Client: The site on this PaREP1 family protein from an unclassified Vulcanisaeta is chemically mixed. Its helices and an adjoining loop set small alanines and aromatic rings among acidic and basic side chains. How does a nanobody cover the nonpolar patches while accommodating the charges?

The target is: MLSEQVGKPWRDLKAYVEARRAEALAEARLAIRLLVEGYTRNAAGKAFQSFKSLLAALAGERREELRDKIQNIDRVIAYMPTSMIREVGKLLGLEREAAIALALHQYQYNGADPEGVMSIYTSS

The starting nanobody is: QVQLVESGGGLVQAGGSLRLSCAASGIILSTSVTAWYRQDPGKQRALVARILRSGGTQYDDSVKGRFTISRDNAKNTVHLQMNSLKPEDTAVYYCNAISLDLARSYWGQGTQVTVSS

Predicted starting complex, target first:
């Protein structure tokens, strides 16, 4: 049972990891473009997504090393739940970066202009 | 069921061109990372070209400037245009699609490309 789950979804784990690394880089480049253009909340969201993709790739590369340290490692590699980011980051030597990514996730929801303030001035 | 079907391989003289096609069913390629890999006898599959969900592309150095990967989202197909072919391009070429949402990888059956002198 466990060996079937571990082996079958990841016959080509290398290709999966390479795809995640490539997507992480593309998302990081988009985050930078959004920041330069002034879309700071969107930039933070993309930077967070980029880090999650990178962490998934790195966890996949070190899957055998992590399998005894993280319950359901294949689920973590596949989805990288926000609740796991700090722990996985710590195990991979990226604790500071994980903290920054989680702060960017928080900023995505809490930053930006509150709706309605500027429209009051324009409609009245 | 996911199915990837390659076509367009064959025998071609050096300097010629081929266009490989990969038709997908059961998976949406526009939301997947898709790629072409090659396999030489006795070796593991090696990346030739990849196209990201964004449309961004990556190429092995040996094919840059000669090969172009593209995706037709309306037809759910990915293509590899192979120009200026060389005998060392001879290999079996495989279509690969990665569903990042499902964390699954899918492969076609492969198509033979043979480049003669």
């Amino acid at each position: 049972m466990l060996s079937e789950q571990v082996g079958k979804p990841w016959r080509d784990l290398k290709a999966y990891v390479e795809a995640r690394r490539a997507e992480a880089l593309a998302e990081a480049r988009l985050a930078i473009r959004l920041l330069v253009e002034g879309y700071t909340r969107n930039a933070a969201g993309k930077a967070f997504q980029s880090f999650k993709s990178l962490l998934a790739a790195l966890a996949g590369e070190r899957r055998e090393e992590l399998r005894d340290k993280i319950q359901n490692i294949d689920r973590v590699i596949a989805y990288m739940p926000t609740s796991m980011i700090r722990e996985v980051g710590k195990l991979l030597g990226l604790e500071r970066e994980a903290a920054i990514a989680l702060a960017l996730h928080q900023y995505q929801y809490n930053g930006a202009d509150p709706e309605g303030v500027m429209s009051i001035y324009t409609s009245s | 069921q996911v199915q990837l079907v390659e076509s367009g391989g064959g025998l071609v003289q050096a300097g010629g061109s081929l266009r490989l096609s990969c038709a997908a069913s059961g998976i949406i390629l526009s939301t997947s990372v898709t790629a072409w890999y090659r396999q030489d006898p006795g070796k593991q599959r090696a990346l030739v070209a990849r196209i990201l969900r964004s449309g961004g592309t990556q190429y092995d150095d040996s094919v840059k400037g000669r090969f172009t990967i593209s995706r037709d989202n309306a037809k759910n197909t990915v293509h590899l245009q192979m120009n200026s072919l060389k005998p060392e391009d001879t290999a079996v070429y495989y279509c690969n699609a990665i569903s990042l949402d499902l964390a699954r990888s899918y492969w076609g059956q492969g198509t033979q490309v043979t480049v003669s002198s």

Consultant: We can compare each mutant with the reference, meaning the best design so far. The interfaces are generated by a model and the effects on binding are predicted from them, so neither structures nor outcomes are measured. Numbering runs sequentially along each chain, without an antibody scheme, and mutations are always in the binder.

Client: What happens with isoleucine 98 to alanine and serine 105 to proline, both in CDR3?

Consultant: The modelled interaction gets much weaker. Ile98 rests against target Ala15, Tyr16 and Ala19, while Ser105 grazes target Asp12. The mutant has no reliable placement. Alanine probably leaves a gap, and proline may strain the backbone.

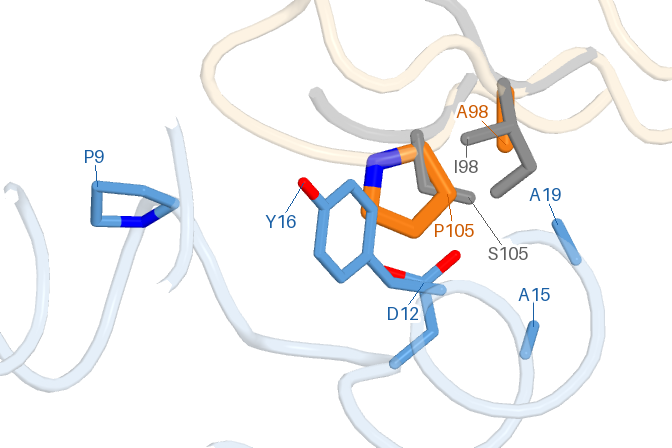
Isoleucine 98 to alanine and serine 105 to proline on the reference pose, with old side chains gray, new ones orange, and target residues including Asp12, Ala15, Tyr16 and Ala19 blue. Dashes in these pictures mark polar contacts in a single prediction; the discussion ignores those that don't recur across predictions.

Client: And valine 33 to glutamine in CDR1, with glutamine 58 to valine in CDR2?

Consultant: That underperforms in silico, with no dependable pose. Val33 meets target Ala19 and Glu23, whereas Gln58 only brushes target Ala22. A polar amide may sit poorly over Ala19, though either mutation could be responsible.

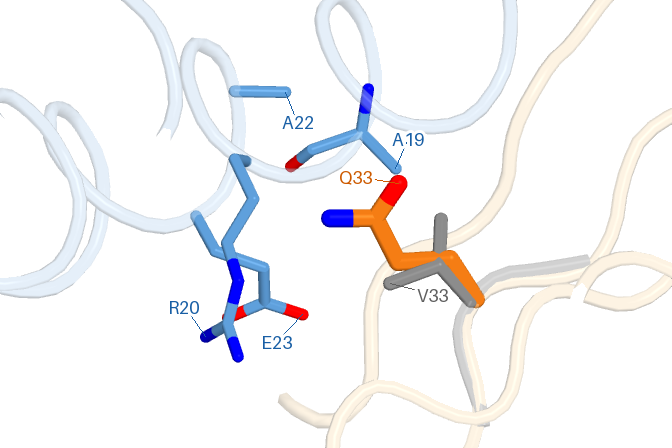
Valine 33 to glutamine on the reference pose, with target Ala19, Arg20, Ala22 and Glu23.

Client: What about isoleucine 98 to threonine and aspartate 101 to valine in CDR3?

Consultant: It underperforms badly in silico, and its position is uncertain. Threonine keeps isoleucine's branching but offers less hydrocarbon to target Ala15, Tyr16 and Ala19, a plausible cost. Asp101 hardly reaches target Tyr79, but losing its charge could also matter.

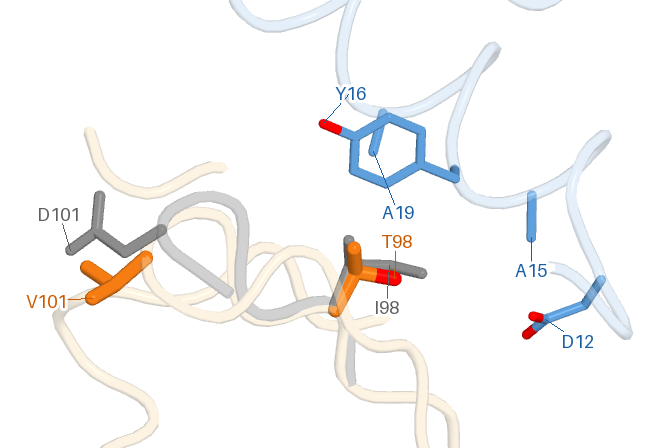
Isoleucine 98 to threonine and aspartate 101 to valine on the reference pose, with target Ala15, Tyr16 and Ala19.

Client: How does arginine 53 to serine in CDR2 fare with aspartate 101 to glutamate?

Consultant: The modelled interaction weakens sharply. Arg53 lies near the like-charged target Arg20 but forms salt bridges with target Glu23 and Glu27. Serine cannot replace those, which seems more disruptive than lengthening the acid at 101, although no clear pose emerges to confirm it.

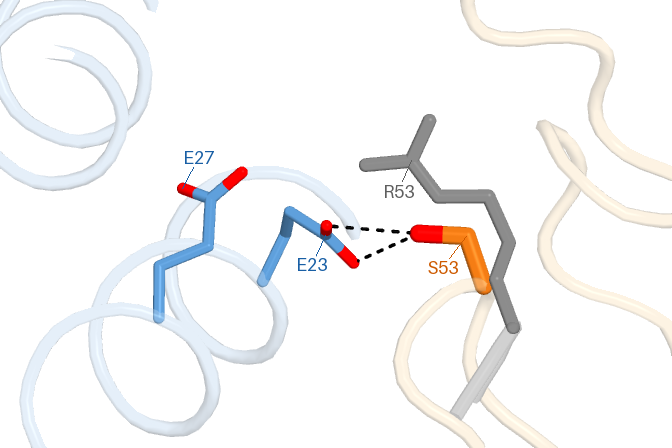
Arginine 53 to serine, with target Glu23 and Glu27.

Client: Take serine 54 to threonine in CDR2 and alanine 103 to glycine in CDR3.

Consultant: This mutant underperforms by a wide margin in silico and finds no settled orientation. Ser54 skims target Ala26, and Ala103 nestles against target Tyr16 and Ala78. Glycine removes that methyl group and may loosen the loop, while threonine's share is unclear.

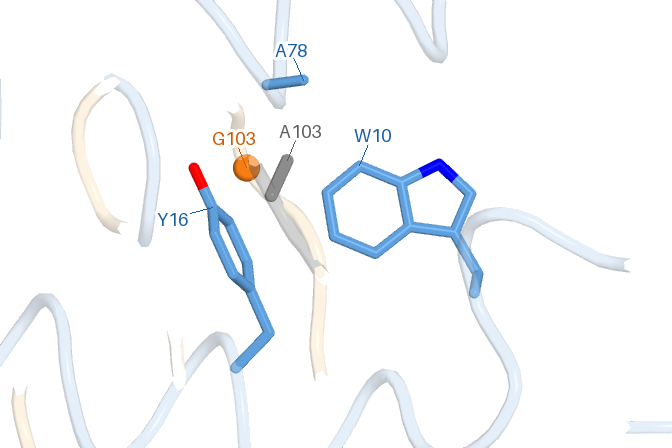
Alanine 103 to glycine, with target Trp10, Tyr16 and Ala78.

Client: What of leucine 52 to phenylalanine in CDR2 and leucine 100 to tyrosine in CDR3?

Consultant: The modelled interaction becomes far weaker. Leu52 contacts target Ala22 and Glu23. Leu100 fits among target Tyr16, Arg20 and Glu23, its backbone hydrogen bonding to that arginine. The rings may be too bulky, but there is no trustworthy pose to show a clash.

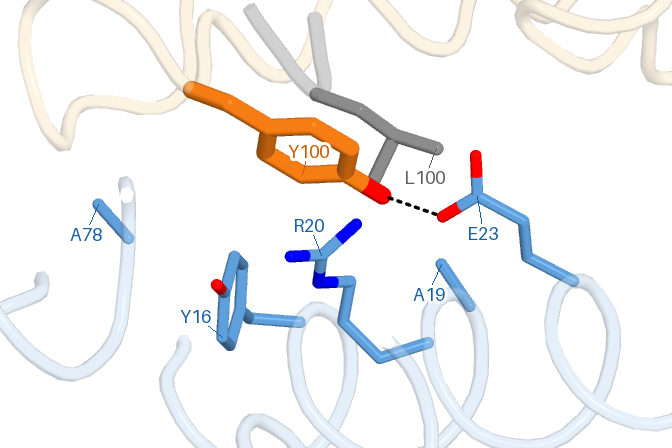
Leucine 100 to tyrosine, with target Tyr16, Arg20 and Glu23.

Client: And asparagine 96 to lysine with isoleucine 98 to tyrosine, in CDR3?

Consultant: It underperforms heavily in silico and cannot be placed reliably. Asn96 has no consistent target contact. Tyrosine may crowd target Ala15, Tyr16 and Ala19, where isoleucine fits. Smaller, more polar and larger replacements at 98 all accompany losses, though always alongside another mutation.

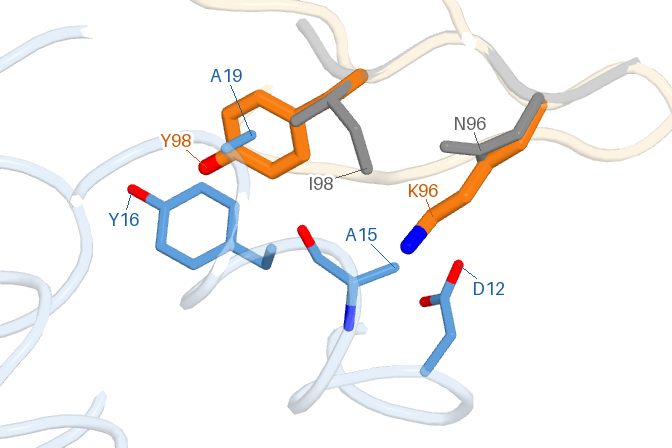
Isoleucine 98 to tyrosine and asparagine 96 to lysine on the reference pose, with target Ala15, Tyr16 and Ala19.

Client: What about valine 33 to phenylalanine with arginine 50 to isoleucine in CDR2?

Consultant: The modelled interaction gets much stronger, and this mutant becomes the reference. Phe33 keeps valine's contacts with target Ala19 and Glu23 and also reaches Arg20. Ile50 gives up arginine's salt bridge to target Glu18 and settles against Ala19. Together they probably bury that alanine more effectively, though the credit cannot be divided.

The pose also shifts. Binder Tyr37 now leans on target Glu18, and binder Gln58 rests on target Ala22 and hydrogen bonds to Arg29. Binder Arg53 loses its hold on target Glu23 and Glu27.

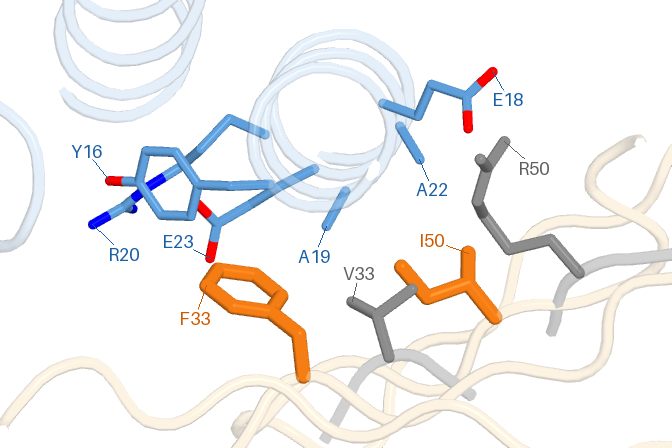
Valine 33 to phenylalanine and arginine 50 to isoleucine, with target Glu18, Ala19, Arg20 and Glu23.

Client: From there, what do arginine 53 to serine and, in CDR3, serine 99 to histidine do?

Consultant: They make the modelled interaction much weaker, leaving no convincing pose. In this reference Arg53 merely sits near the positive target Arg20, and Ser99 scarcely touches target Trp10. These contacts do not explain the loss.

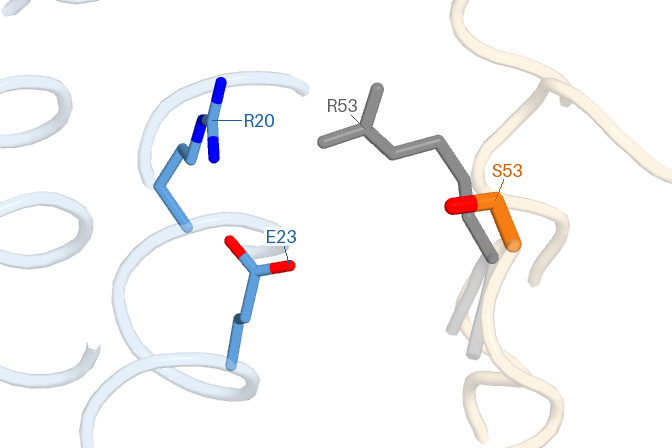
Arginine 53 to serine on the reference pose, with target Arg20 and Glu23.

Client: And the reversion of isoleucine 50 to arginine, plus alanine 103 to phenylalanine?

Consultant: That greatly underperforms in silico. In the reference, Ile50 covers target Ala19, while Ala103 lies against target Lys8 and Trp10 and pairs its backbone with Arg11. The mutant docks differently, with Arg50 by target Leu91, Leu92 and Gly93, and Phe103 against target Ala24, Leu25, Ala28 and Leu54. Either larger side chain might disrupt the previous fit.

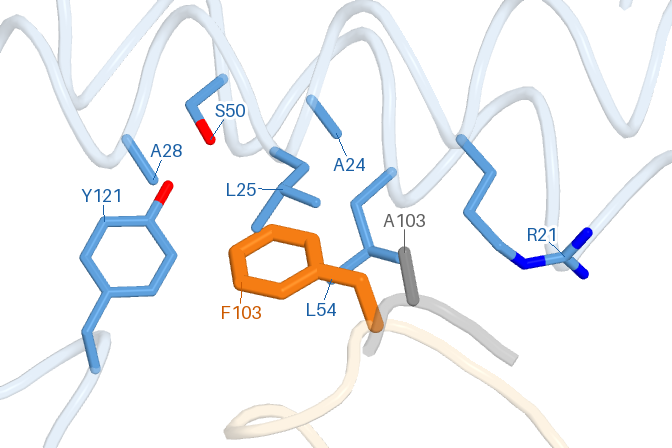
Alanine 103 to phenylalanine, with the old binder laid onto the new pose beside target Arg21, Ala24, Leu25, Ala28 and Leu54.

Client: How about leucine 52 to glutamate with leucine 100 to tyrosine?

Consultant: The modelled interaction is far weaker, and the placement is unresolved. Leu52 lies against target Glu23, so glutamate would probably meet repulsion. Leu100 now contacts target Tyr16 and Tyr79, where a rigid ring may fit less well than leucine.

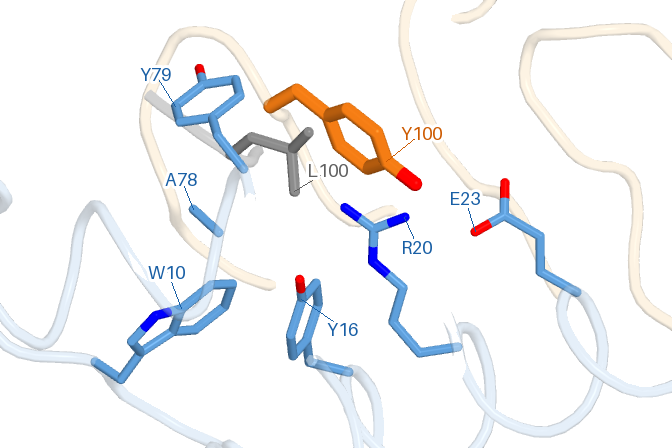
Leucine 100 to tyrosine on the reference pose, with target Trp10, Tyr16 and Tyr79.

Client: What comes of leucine 102 to arginine and arginine 104 to alanine in CDR3?

Consultant: The mutant underperforms in silico. Leu102 touches target Lys8, and Arg104 lies along target Arg11 despite their like charges. Neither replacement keeps a steady contact, and binder Ile98 loses target Trp10 as other contacts rearrange. The lost packing seems to outweigh any relief from repulsion.

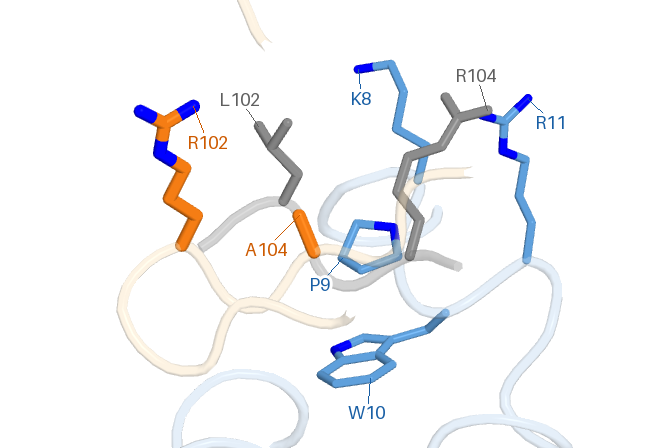
Arginine 104 to alanine and leucine 102 to arginine, with target Lys8, Trp10 and Arg11.

Client: Consider phenylalanine 33 to valine with glutamine 58 to glutamate.

Consultant: The modelled interaction weakens greatly, with no reliable pose. Valine cannot match the ring's reach across target Ala19, Arg20 and Glu23. Glutamate could in principle pair with target Arg29, the hydrogen bond partner of Gln58, but any such benefit appears insufficient.

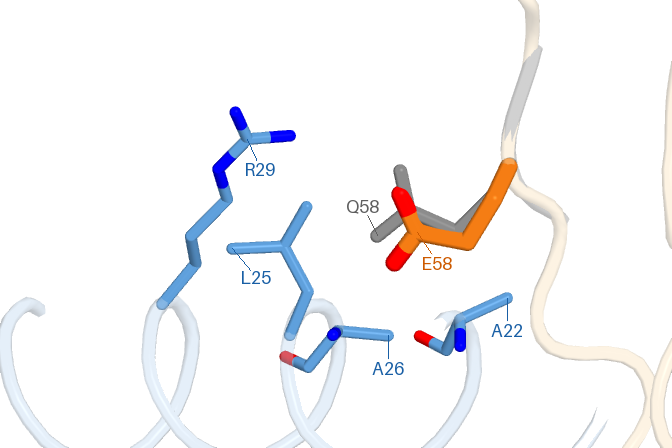
Glutamine 58 to glutamate on the reference pose, with target Ala22 and Arg29.

Client: And glutamine 58 to arginine with aspartate 101 to arginine?

Consultant: It underperforms severely in silico. Arg58 stays on target Ala22 but loses the hydrogen bond to Arg29, and Arg101 loses the one Asp101 makes to target Tyr79. The pose shifts, separating binder Leu100 from target Tyr79 and binder Leu102 from target Lys8. Added positive charge may suit this arginine-rich site poorly.

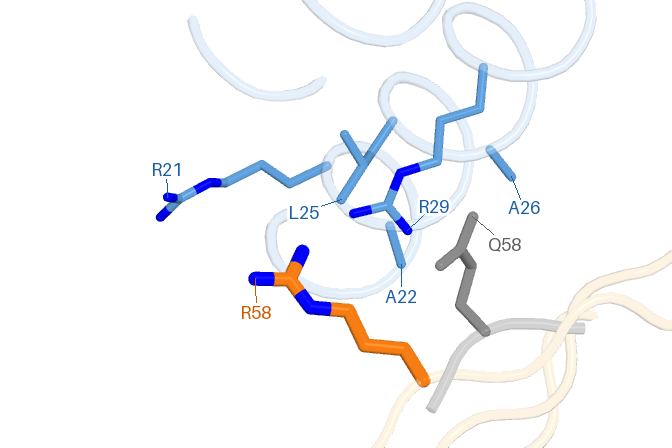
Glutamine 58 to arginine, with target Arg21, Ala22 and Arg29.

Client: What happens with leucine 100 to isoleucine and leucine 102 to aspartate?

Consultant: A much weaker modelled interaction results, without a clear orientation. Isoleucine branches closer to the backbone, which may spoil the fit against target Tyr16 and Tyr79. Aspartate could attract target Lys8, but it sacrifices the hydrocarbon that Leu102 lays against that residue.

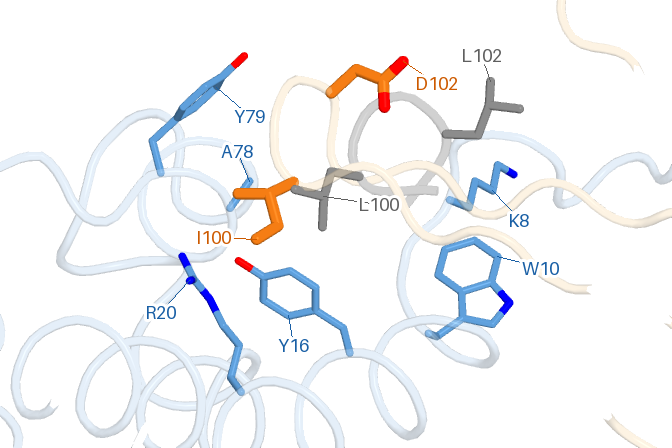
Leucine 100 to isoleucine and leucine 102 to aspartate, with target Lys8, Tyr16 and Tyr79.

Client: How does phenylalanine 33 to valine do with aspartate 101 to tyrosine?

Consultant: In silico, it underperforms by a long way. Val33 retains target Ala19 but misses Arg20 and Glu23. Tyr101 only grazes target Tyr79, where aspartate makes a hydrogen bond, and binder Gln58 loses target Arg29. Both reversions at 33 suggest that the ring matters, though neither isolates it.

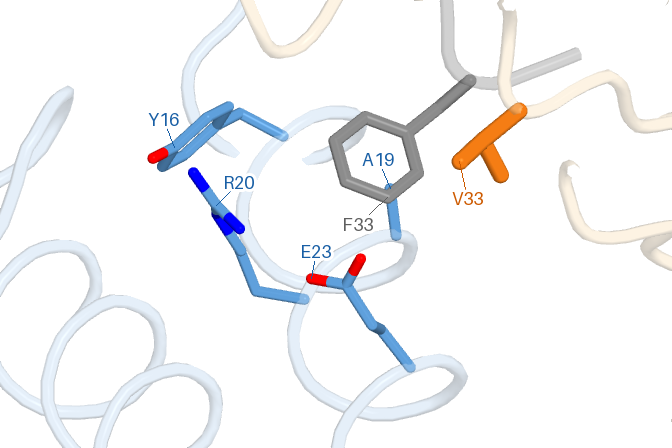
Phenylalanine 33 to valine, with target Ala19, Arg20 and Glu23.

Client: What about arginine 53 to leucine and serine 54 to glycine?

Consultant: The modelled interaction gets far weaker, and no firm pose emerges. Contacts offer little explanation, since Arg53 sits near the like-charged target Arg20 and Ser54 has no steady partner. Every mutant lacking Arg53 fares poorly, so it may support the loop's shape or attract the target's acids from a distance.

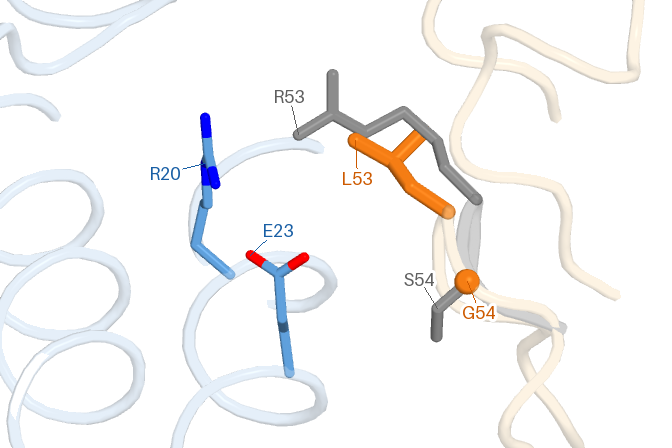
Arginine 53 to leucine and serine 54 to glycine on the reference pose, with target Arg20 and Glu23.

Client: And glutamine 58 to valine with alanine 103 to asparagine?

Consultant: This outperforms in silico and becomes the reference. Val58 keeps target Ala22 while giving up the hydrogen bond to Arg29. Asn103 preserves alanine's contact with target Trp10 and its backbone pairing with Arg11, and adds hydrogen bonds to the backbones of target Lys8 and Asp74. The backbone of binder Leu100 also gains a bond to target Tyr79. These bonds plausibly drive the gain, but valine may contribute.

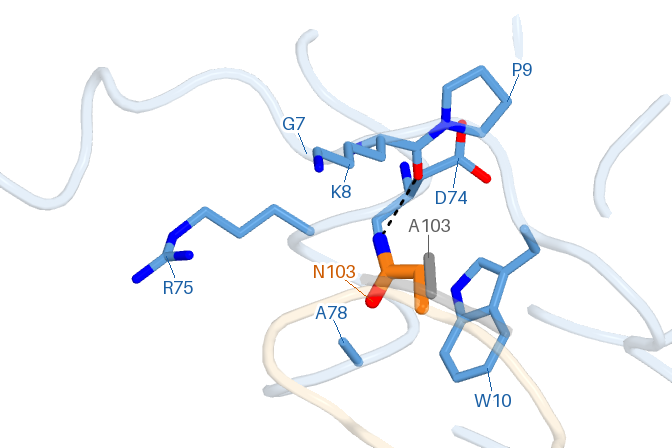
Alanine 103 to asparagine, with target Lys8, Trp10 and Asp74.

Client: Which design is best overall?

Consultant: That one, carrying valine 33 to phenylalanine, arginine 50 to isoleucine, glutamine 58 to valine and alanine 103 to asparagine. It far outperforms the start in silico, with moderate confidence in the predicted interface.

Its sequence is: QVQLVESGGGLVQAGGSLRLSCAASGIILSTSFTAWYRQDPGKQRALVAIILRSGGTVYDDSVKGRFTISRDNAKNTVHLQMNSLKPEDTAVYYCNAISLDLNRSYWGQGTQVTVSS

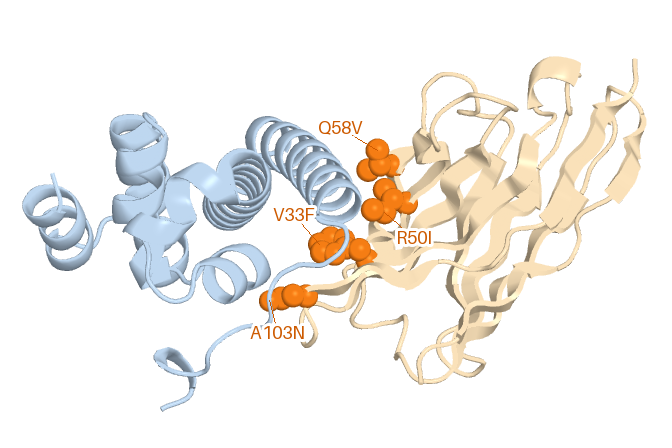
The whole final complex, with the target pale blue, the binder pale orange and side chains that differ from the start as orange spheres.

Client: So what does this target want from a binder?

Consultant: The predictions favor nonpolar cover for its helical alanines. That means an aromatic Phe33 and aliphatic Ile50 over target Ala19, Val58 on target Ala22, and Ile98 by target Ala15. Binder Ile98 and Leu100 also engage target Trp10 and Tyr16, while binder Leu52 and Leu102 lie against target Glu23 and Lys8, respectively.

Around that core, they favor hydrogen bonding groups: Asn103 to the target backbone, Asp101 to target Tyr79, Ser105 and framework Trp107 to target Asp12, and framework Tyr37 to target Glu18.

Because the mutations come in pairs, lessons about single positions remain inferences. With that caution, the predictions argue against shrinking Phe33, replacing Ile98, Leu100 or Arg53, putting glycine or a bulky ring at 103, and introducing charge at binder positions 50, 52, 58 or 102.